Reshaping an antibody against prefoldin subunit 4

The target is prefoldin subunit 4 from Pezizales: MDHTRLLSREDEPSATETTVTRADQDNINLFSSLHSSLSSLEATIEALRTERETYTDASQELELADEDELVSYKLGDAFVDLKVEKVQKLLEKQVERVEEEIEDTEKKIDERRERMDALKKVLYGKFGRSINLDV

The starting antibody Fv, with heavy (HC) and light (LC) chains each numbered sequentially: VH: QVQLVQSGAEVKKPGSSVKVSCKASGGSFSRYIYSWVRQAPGQGLEWMGRIIPFLEITNYAQKFQGRVTITADKSTSTAYMELSSLRSEDTAVYYCARAAKFYDSSGSNRALDVWGQGTAVTVSS VL: DIQMTQSPSSLSASVGDRVTITCRASQSISNYLSWYQQKPGKAPKLLIYAASSLQSGVPSRFSGSGSGTDFTLTITSLQPEDFATYYCQQSATLRSTFGQGTKVEIK

Folding the sequences together gives this model.
């Protein structure tokens, strides 16, 4: 969740040390927002990887059937009989969609990590031991 | 450690329907294939059908085609088997079972490695 | 559908005996054959998958062999707890089938 905070007990820093400016607070808030977004994206990509495995497992199960065999497939509230060949093609399309979504999500994860690393350097450089940035 | 817990025993009249539930715990429900198998008193095991829960892809033994419907609810990790137009010869213990997942050179494993405790269904007038 | 025929339907044997149960498929099923043990009042238990692979936790006195149409389950030293009914199952097609079962009685 939010893993950034200033470790001061008092709201008043030392007069000779550091003062939290509006820009500092904006950077802390941005780091926190990026961390939350990264956590959400990591959950999304794990769900996508699981979904891909499910399509692959289903396709593997169906490989032992004759391509002309029928299986019941649920569309909305109805079951329809489809040839295994057609179900395999539907599964291939779903794998393609999921792989594209994984690639897009990976790019977003990399972008968040790069920005968080840059902010981490700035905030540790200014506040040192006065701030805890988880990771 | 996955467990399959089935709904309780039922007594039904001829011509009615029964719906048996099978709740999976301790695992990824949608990642496995579930089969339904029944056993009449003093008789052997009889495969009824199976479901791939994520897509609800099903297939049934010819004997039960038209009378059995197997479904799944991913949100509760539960598979269901409904048998309609019940007759006295449908008196049996109904099992749900999960196919094992193996990554070997022969491909997917369809052996049933986890079984529910069974649900006794009695059809009598 | 593929028919699975087990032999014998029942047998009686003494503790320590070697017991052999056969299962024949009406057409080739490659190695997509599994064996189950069922004790009275209990759900079946997987013993052997892929014709010859021993399931985790199953004693090594159980073994499976065969491919194609002819399969064998062997118990090399029958124990009192092996009193049960044994089933084969083919899963080479989407419509799986069980053999009729073999009851093993311990004298």
């Amino acid at each position: 969740m939010d893993h950034t905070r200033l470790l001061s007990r008092e709201d008043e820093p030392s007069a000779t040390e550091t003062t939290v400016t509006r820009a500092d607070q904006d950077n802390i808030n941005l780091f926190s927002s990026l961390h939350s977004s990264l956590s959400s994206l990591e959950a999304t990509i794990e769900a996508l990887r699981t979904e891909r495995e499910t399509y692959t497992d289903a396709s593997q199960e169906l490989e032992l059937a004759d391509e002309d065999e029928l299986v019941s497939y649920k569309l909305g509230d109805a079951f329809v009989d489809l040839k295994v060949e057609k179900v395999q093609k539907l599964l291939e399309k779903q794998v393609e969609r999921v792989e594209e979504e994984i690639e897009d999500t990976e790019k977003k994860i990399d972008e968040r990590r790069e920005r968080m690393d840059a902010l981490k350097k700035v905030l540790y450089g200014k506040f040192g031991r006065s701030i805890n940035l988880d990771v | 450690q996955v467990q399959l817990v089935q709904s309780g025993a039922e007594v039904k009249k001829p011509g009615s329907s029964v719906k048996v539930s099978c709740k999976a715990s301790g695992g990824s429900f949608s990642r496995y294939i579930y089969s339904w198998v029944r056993q009449a008193p003093g008789q052997g095991l009889e495969w009824m059908g199976r479901i791939i829960p994520f897509l609800e892809i099903t297939n049934y033994a010819q004997k039960f085609q038209g009378r059995v419907t197997i479904t799944a609810d991913k949100s509760t990790s539960t598979a269901y088997m409904e048998l309609s137009s019940l007759r006295s010869e449908d008196t049996a213990v109904y099992y749900c079972a999960r196919a094992a997942k193996f990554y070997d050179s022969s491909g997917s494993n369809r052996a049933l490695d986890v079984w529910g405790q069974g649900t006794a269904v009695t059809v009598s007038s | 559908d593929i028919q699975m025929t087990q032999s014998p339907s029942s047998l009686s044997a003494s503790v320590g005996d070697r017991v052999t149960i056969t299962c024949r498929a009406s057409q080739s099923i490659s190695n997509y054959l599994s064996w189950y043990q069922q004790k009275p009042g209990k759900a079946p238990k997987l013993l052997i998958y892929a014709a010859s692979s021993l399931q985790s936790g199953v004693p090594s006195r159980f073994s499976g062999s065969g491919s194609g149409t002819d399969f064998t389950l062997t118990i090399t030293s029958l124990q009192p707890e092996d009193f049960a009914t044994y089933y084969c199952q083919q899963s080479a097609t989407l419509r799986s089938t069980f053999g009729q079962g073999t009851k093993v009685e311990i004298k």

All structures and binding outcomes here are computed estimates, and none has been measured.

Should we expect HC p.Phe54Asn with HC p.Glu56Gln to leave binding intact, or change it? Phe54 rests against target Glu51, Thr54 and Tyr55, and Glu56 forms a salt bridge with target Lys74. Prediction: it changes, much for the worse. No reliable bound arrangement emerges. Losing the ring, the charge or both could be responsible.

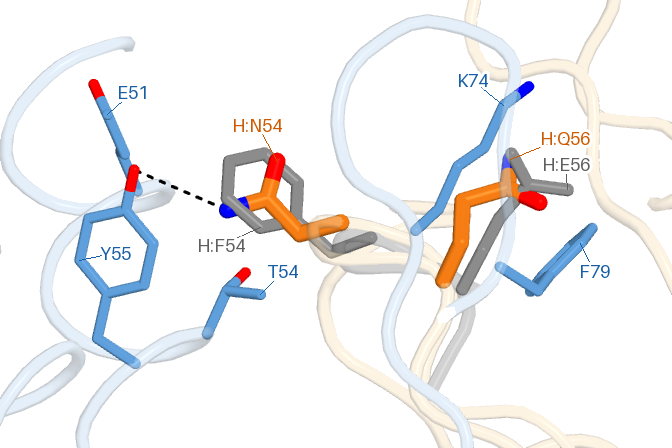
HC p.Phe54Asn and p.Glu56Gln near target Thr54, Tyr55 and Lys74, with old side chains gray, new ones orange and target residues blue. Only one of the repeated predictions is pictured each time, with dashes for its possible hydrogen bonds; the text goes by what most predictions agree on, which may be fewer bonds.

Could HC p.Phe54Leu with HC p.Arg110Lys weaken the interaction? Phe54 covers that same helical patch, while Arg110 touches target Leu64 and pairs with target Glu61. Prediction: yes, it likely weakens it greatly. Both replacements are conservative, yet the complex cannot be modelled with confidence, so contacts offer no explanation.

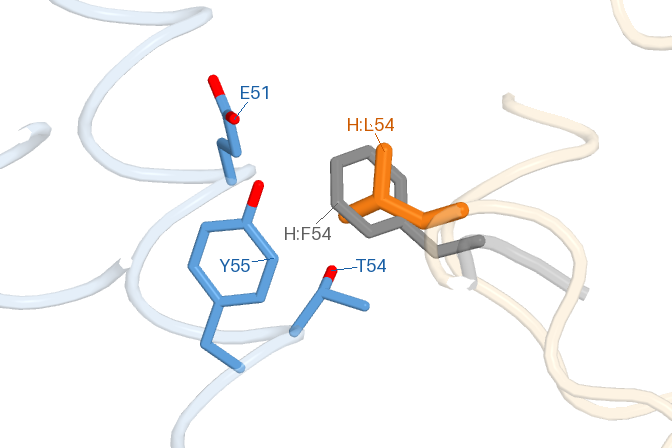
HC p.Phe54Leu beside target Glu51, Thr54 and Tyr55.

Does HC p.Ser30Ile with HC p.Leu55Pro sacrifice binding strength? Ser30, in CDR-H1, grazes target Thr54, and Leu55, in CDR-H2, lies against target Tyr55 and Leu91. Prediction: no, strength improves greatly, and this design becomes the parent. Ile30 meets target Thr54 as HC Phe54 leaves it, and Pro55 adds target Tyr73. HC Glu56 gains a backbone hydrogen bond to target Lys74 and, along with HC Thr58, reaches target Phe79. Proline may hold the loop in a shape that suits the target's strands.

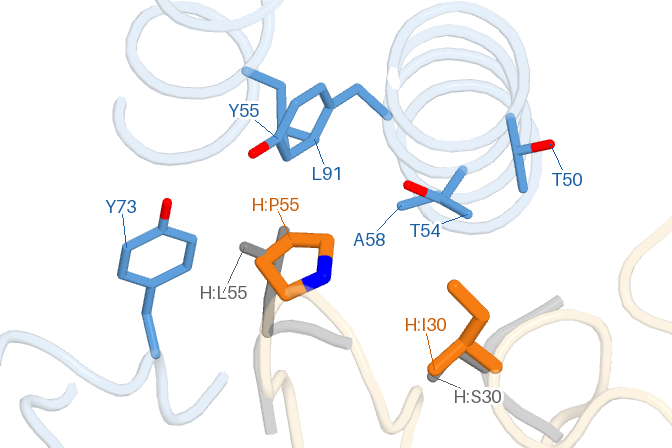
HC p.Ser30Ile and p.Leu55Pro with target Thr54, Tyr55, Tyr73 and Leu91.

Is HC p.Phe54Leu with LC p.Leu94Lys better, worse or the same as the parent? Phe54 now touches target Glu51 and Tyr55, and Leu94 touches target Leu62, Leu64 and Ala65. Prediction: worse. HC Leu54 keeps the ring's partners, but Lys94 trades target Leu64 and Ala65 for Val71, and HC Ile30 loses target Thr54. A charge may sit poorly on this nonpolar patch.

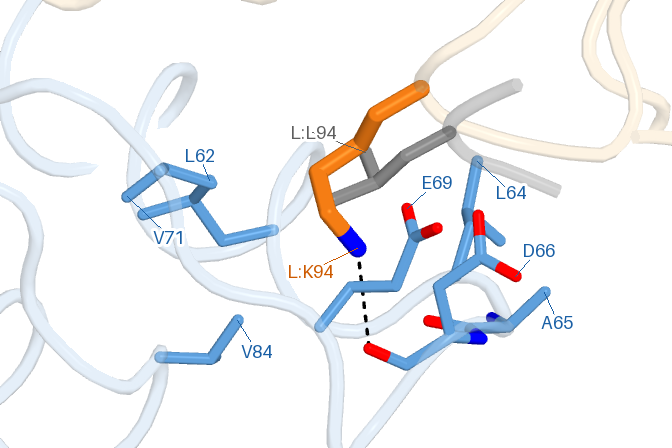
LC p.Leu94Lys among target Leu62, Leu64, Ala65 and Val71.

What does HC p.Arg110Ala with LC p.Ala92Leu do to affinity? In this parent, Arg110 leans on target Leu64 without a salt bridge, and Ala92 only brushes that leucine. Prediction: nothing meaningful. Ala110 has no lasting contact and Leu92 stays marginal, but LC Tyr32 settles against target Leu64, perhaps compensating.

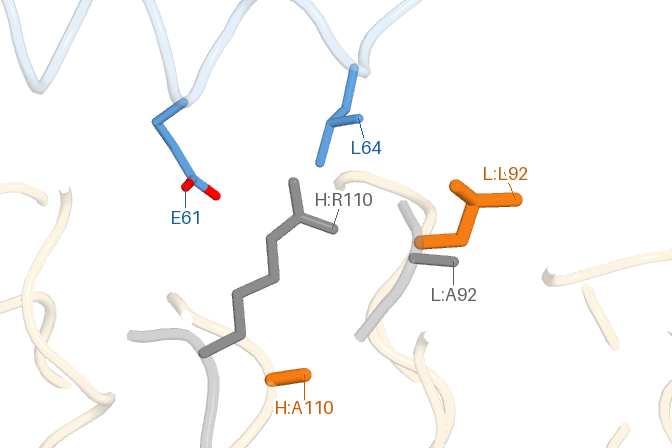
HC p.Arg110Ala and LC p.Ala92Leu near target Glu61 and Leu64.

Will HC p.Ile30Ser with HC p.Thr58Tyr leave binding intact? Ile30 touches target Thr54, while Thr58 bonds backbone to backbone with target Ser72 and touches target Phe79. Prediction: no, binding becomes much worse. Ser30 makes little contact. Tyr58 keeps the bond and lies against both strand residues, but HC Glu56 and framework HC Thr71 lose target Phe79. The ring may crowd out its neighbours.

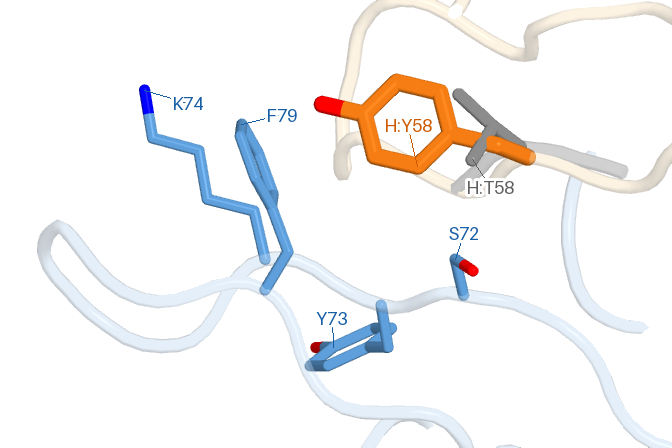
HC p.Thr58Tyr beside target Ser72 and Phe79.

Could HC p.Arg31Lys with HC p.Lys101Thr weaken the interaction? Arg31 forms a salt bridge with target Glu53, and Lys101 lies against target Asp57. Prediction: unlikely; it should stay similar. Lys31 preserves the bridge, so either positive side chain seems to serve. Thr101 loses touch with the target, as does HC Ile30, at little apparent cost.

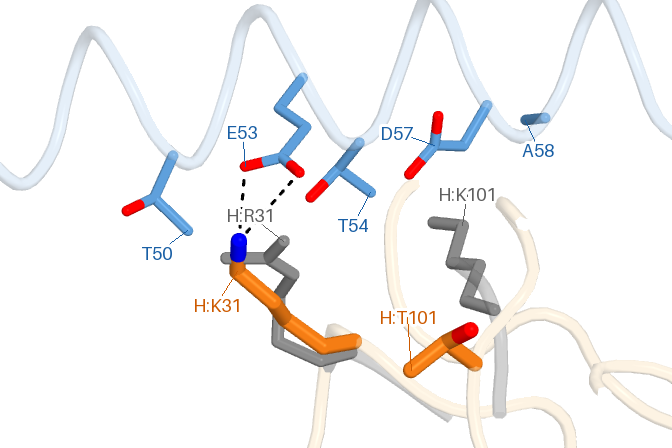
HC p.Arg31Lys and p.Lys101Thr near target Glu53 and Asp57.

Does HC p.Ile30Ser with HC p.Thr58Ser sacrifice strength? Ile30 again starts on target Thr54, and Thr58 on target Ser72 and Phe79. Prediction: no, strength is preserved. Ser30 is marginal, and Ser58 gives up Phe79 but keeps the backbone bond. Since Ser30 is tolerated here, tyrosine likely caused the previous drop at this pair of positions, and Pro55 likely drove the earlier gain.

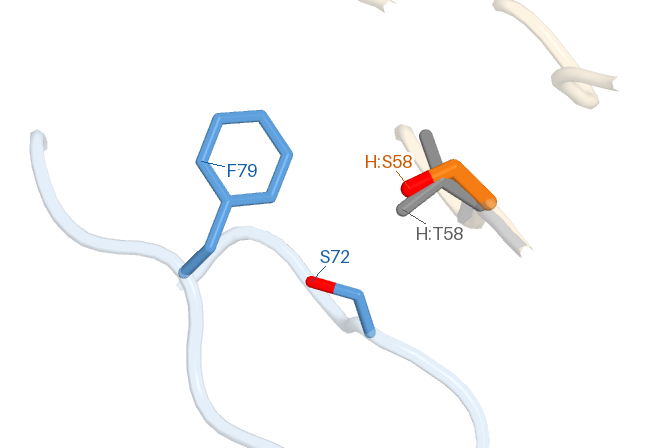
HC p.Thr58Ser beside target Ser72 and Phe79.

How does HC p.Ile30Met with LC p.Ser91Gly compare with the parent? Ile30 rests on target Thr54, and Ser91 skims target Leu64. Prediction: about the same. Both new residues make only glancing contact, suggesting that neither position bears much load.

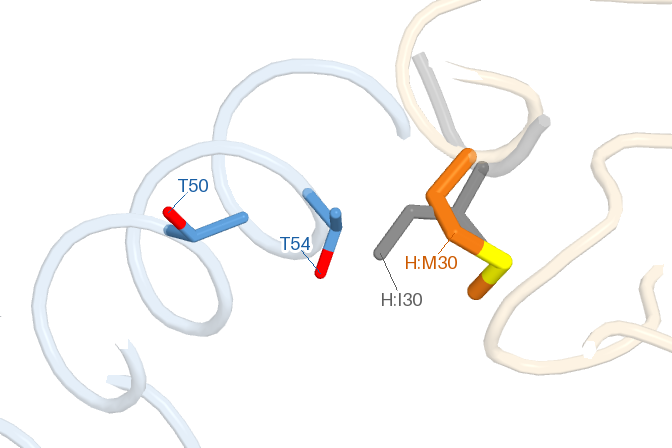
HC p.Ile30Met near target Thr50 and Thr54.

What does HC p.Arg50Gln with HC p.Tyr103Phe do to affinity? Arg50 forms a salt bridge with target Glu61, and Tyr103 touches target Asp57 and Gln60. Prediction: affinity holds steady. Phe103 retains only Gln60. Gln50 hydrogen bonds to Glu61, which LC Leu94 now also reaches, so a neutral partner appears sufficient.

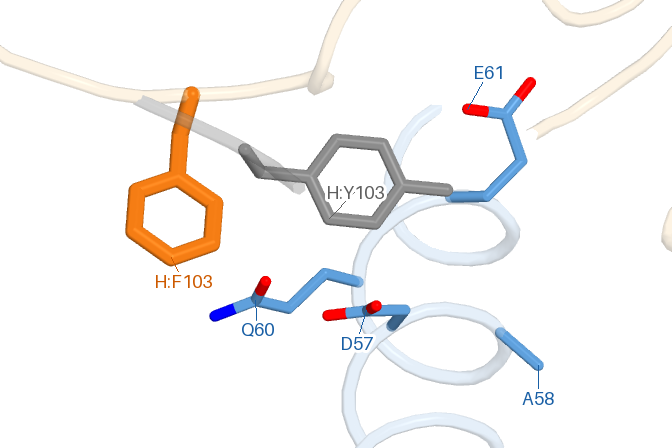
HC p.Tyr103Phe near target Asp57 and Gln60.

Should we expect HC p.Arg50Asn with HC p.Phe54Leu to change binding? Arg50 pairs with target Glu61, and Phe54 meets target Glu51 and Tyr55. Prediction: binding stays intact. Asn50 makes no persistent contact, so even the hydrogen bond looks dispensable. Leu54 keeps its predecessor's contacts and adds target Thr54. Its tolerance here casts suspicion on the lysines that accompanied it earlier.

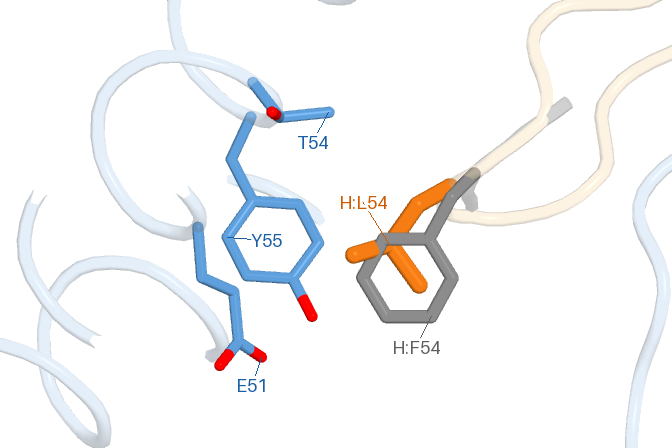
HC p.Phe54Leu with target Glu51, Thr54 and Tyr55.

Could HC p.Phe54Asn with HC p.Phe102Lys weaken the interaction? Phe54 lies against target Glu51 and Tyr55, while Phe102, in CDR-H3, hardly reaches target Asp57. Prediction: unlikely; it should strengthen it, and this design becomes the parent. Asn54 hydrogen bonds to target Thr54. Lys102 has no stable partner, though its charge may suit the acidic helix, so the credit cannot be divided. Asn54 also appeared in the first design, whose loss may reflect HC Gln56 or the absence of HC Pro55.

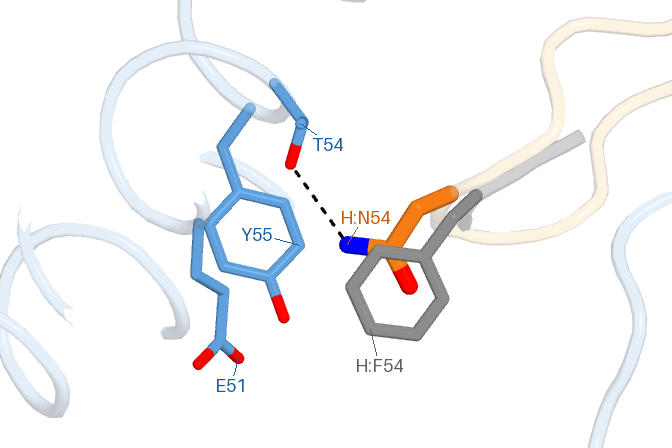
HC p.Phe54Asn beside target Glu51, Thr54 and Tyr55.

Does HC p.Asn54Ser with HC p.Arg110Ile sacrifice strength? Asn54 bonds to target Thr54, and in this parent Arg110 both touches target Leu64 and forms a salt bridge with target Glu61. Prediction: yes, a great deal. Ser54 still holds Thr54, through a backbone hydrogen bond, while Ile110 touches only Glu61 and cannot pair with its charge. The lost bridge may matter, although alanine was tolerated in a parent that lacked it.

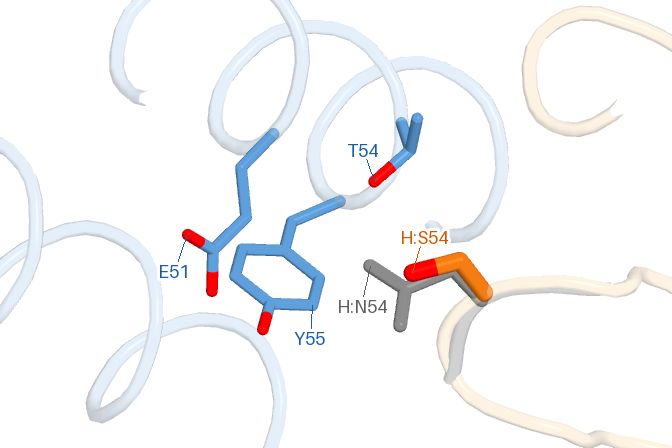
HC p.Asn54Ser near target Thr54 and Tyr55.

Is HC p.Ser28Thr with HC p.Arg110Phe better, worse or the same? Ser28 grazes target Thr50, and Arg110 engages target Glu61 and Leu64. Prediction: worse. Thr28 remains peripheral. Phe110 touches both of the arginine's partners without the salt bridge, which suggests that bulk cannot replace charge in this parent.

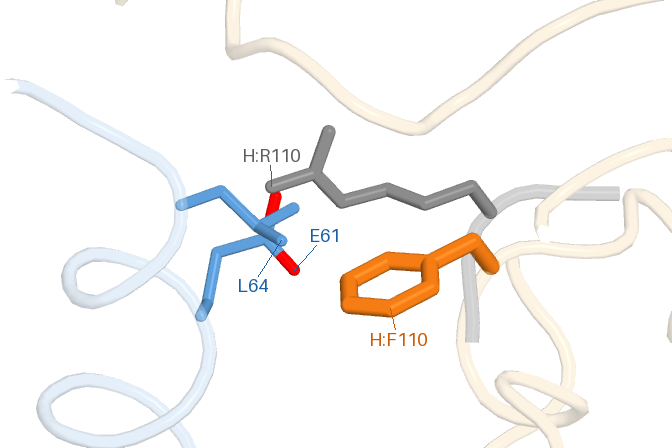
HC p.Arg110Phe beside target Glu61 and Leu64.

What does HC p.Glu56Tyr with HC p.Ile57Leu do to affinity? Glu56 holds target Lys74 by backbone and salt bridge and touches target Phe79, while Ile57 sits against target Val71 and Tyr73. Prediction: it lowers it sharply. Tyr56 keeps these contacts except the bridge, and Leu57 exchanges target Val71 for Leu62 and Val87. HC Thr58 and Thr71 lose target Phe79. The missing charge, a shifted loop or both may be the cause.

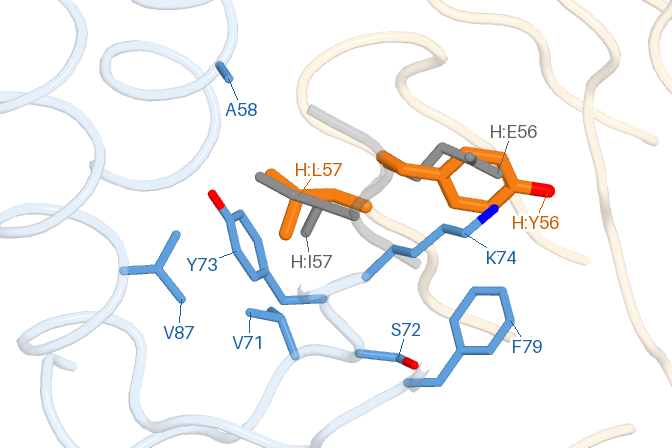
HC p.Glu56Tyr and p.Ile57Leu with target Val71, Tyr73, Lys74, Phe79 and Val87.

Will HC p.Pro55Phe with LC p.Tyr32His leave binding intact? Pro55 nestles against target Tyr55, Tyr73 and Leu91, and Tyr32 against target Leu64. Prediction: no, binding becomes much worse. His32 falls out of steady contact, and Phe55 leaves target Tyr73 for Thr54 and Ala58. HC Glu56 loses its backbone bond, and HC Thr58 loses target Phe79. Both contacts arrived with proline, supporting the idea that it shapes the loop, though His32 may contribute to the drop.

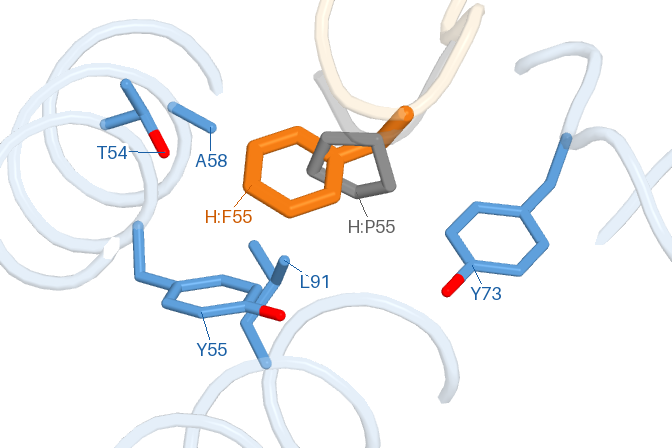
HC p.Pro55Phe among target Thr54, Tyr55, Ala58, Tyr73 and Leu91.

The best design overall carries HC p.Ser30Ile, p.Phe54Asn, p.Leu55Pro and p.Phe102Lys. It is predicted to bind far better than the start, with moderate confidence in the modelled interface: VH: QVQLVQSGAEVKKPGSSVKVSCKASGGSFIRYIYSWVRQAPGQGLEWMGRIIPNPEITNYAQKFQGRVTITADKSTSTAYMELSSLRSEDTAVYYCARAAKKYDSSGSNRALDVWGQGTAVTVSS VL: DIQMTQSPSSLSASVGDRVTITCRASQSISNYLSWYQQKPGKAPKLLIYAASSLQSGVPSRFSGSGSGTDFTLTITSLQPEDFATYYCQQSATLRSTFGQGTKVEIK

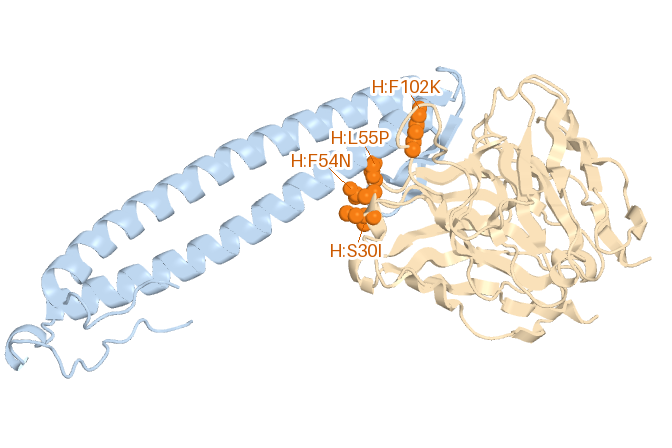
The final complex, with the target pale blue, the binder pale orange and side chains that differ from the start as orange spheres.

The predictions favor a CDR-H2 that fits closely between the target's helices and strands. That means proline at HC 55 against target Tyr55, Tyr73 and Leu91, an acid at HC 56 facing target Lys74, and isoleucine retained at HC 57 against target Val71 and Tyr73. HC 58 should stay small, with its backbone bonded to target Ser72.

Along the acidic helix, they favor asparagine at HC 54 together with lysine at HC 102, a positive side chain at HC 31 for target Glu53 and, in the final design, arginine at HC 110 for target Glu61. LC Tyr32 and Leu94 are best kept to cover target Leu62, Leu64 and Ala65. HC 30, 50 and 101 appear more forgiving. The changes to avoid, each seen only alongside another replacement, are aromatic rings at HC 55, 56 or 58, neutralizing HC 56, bulky nonpolar residues at HC 110 and lysine at LC 94.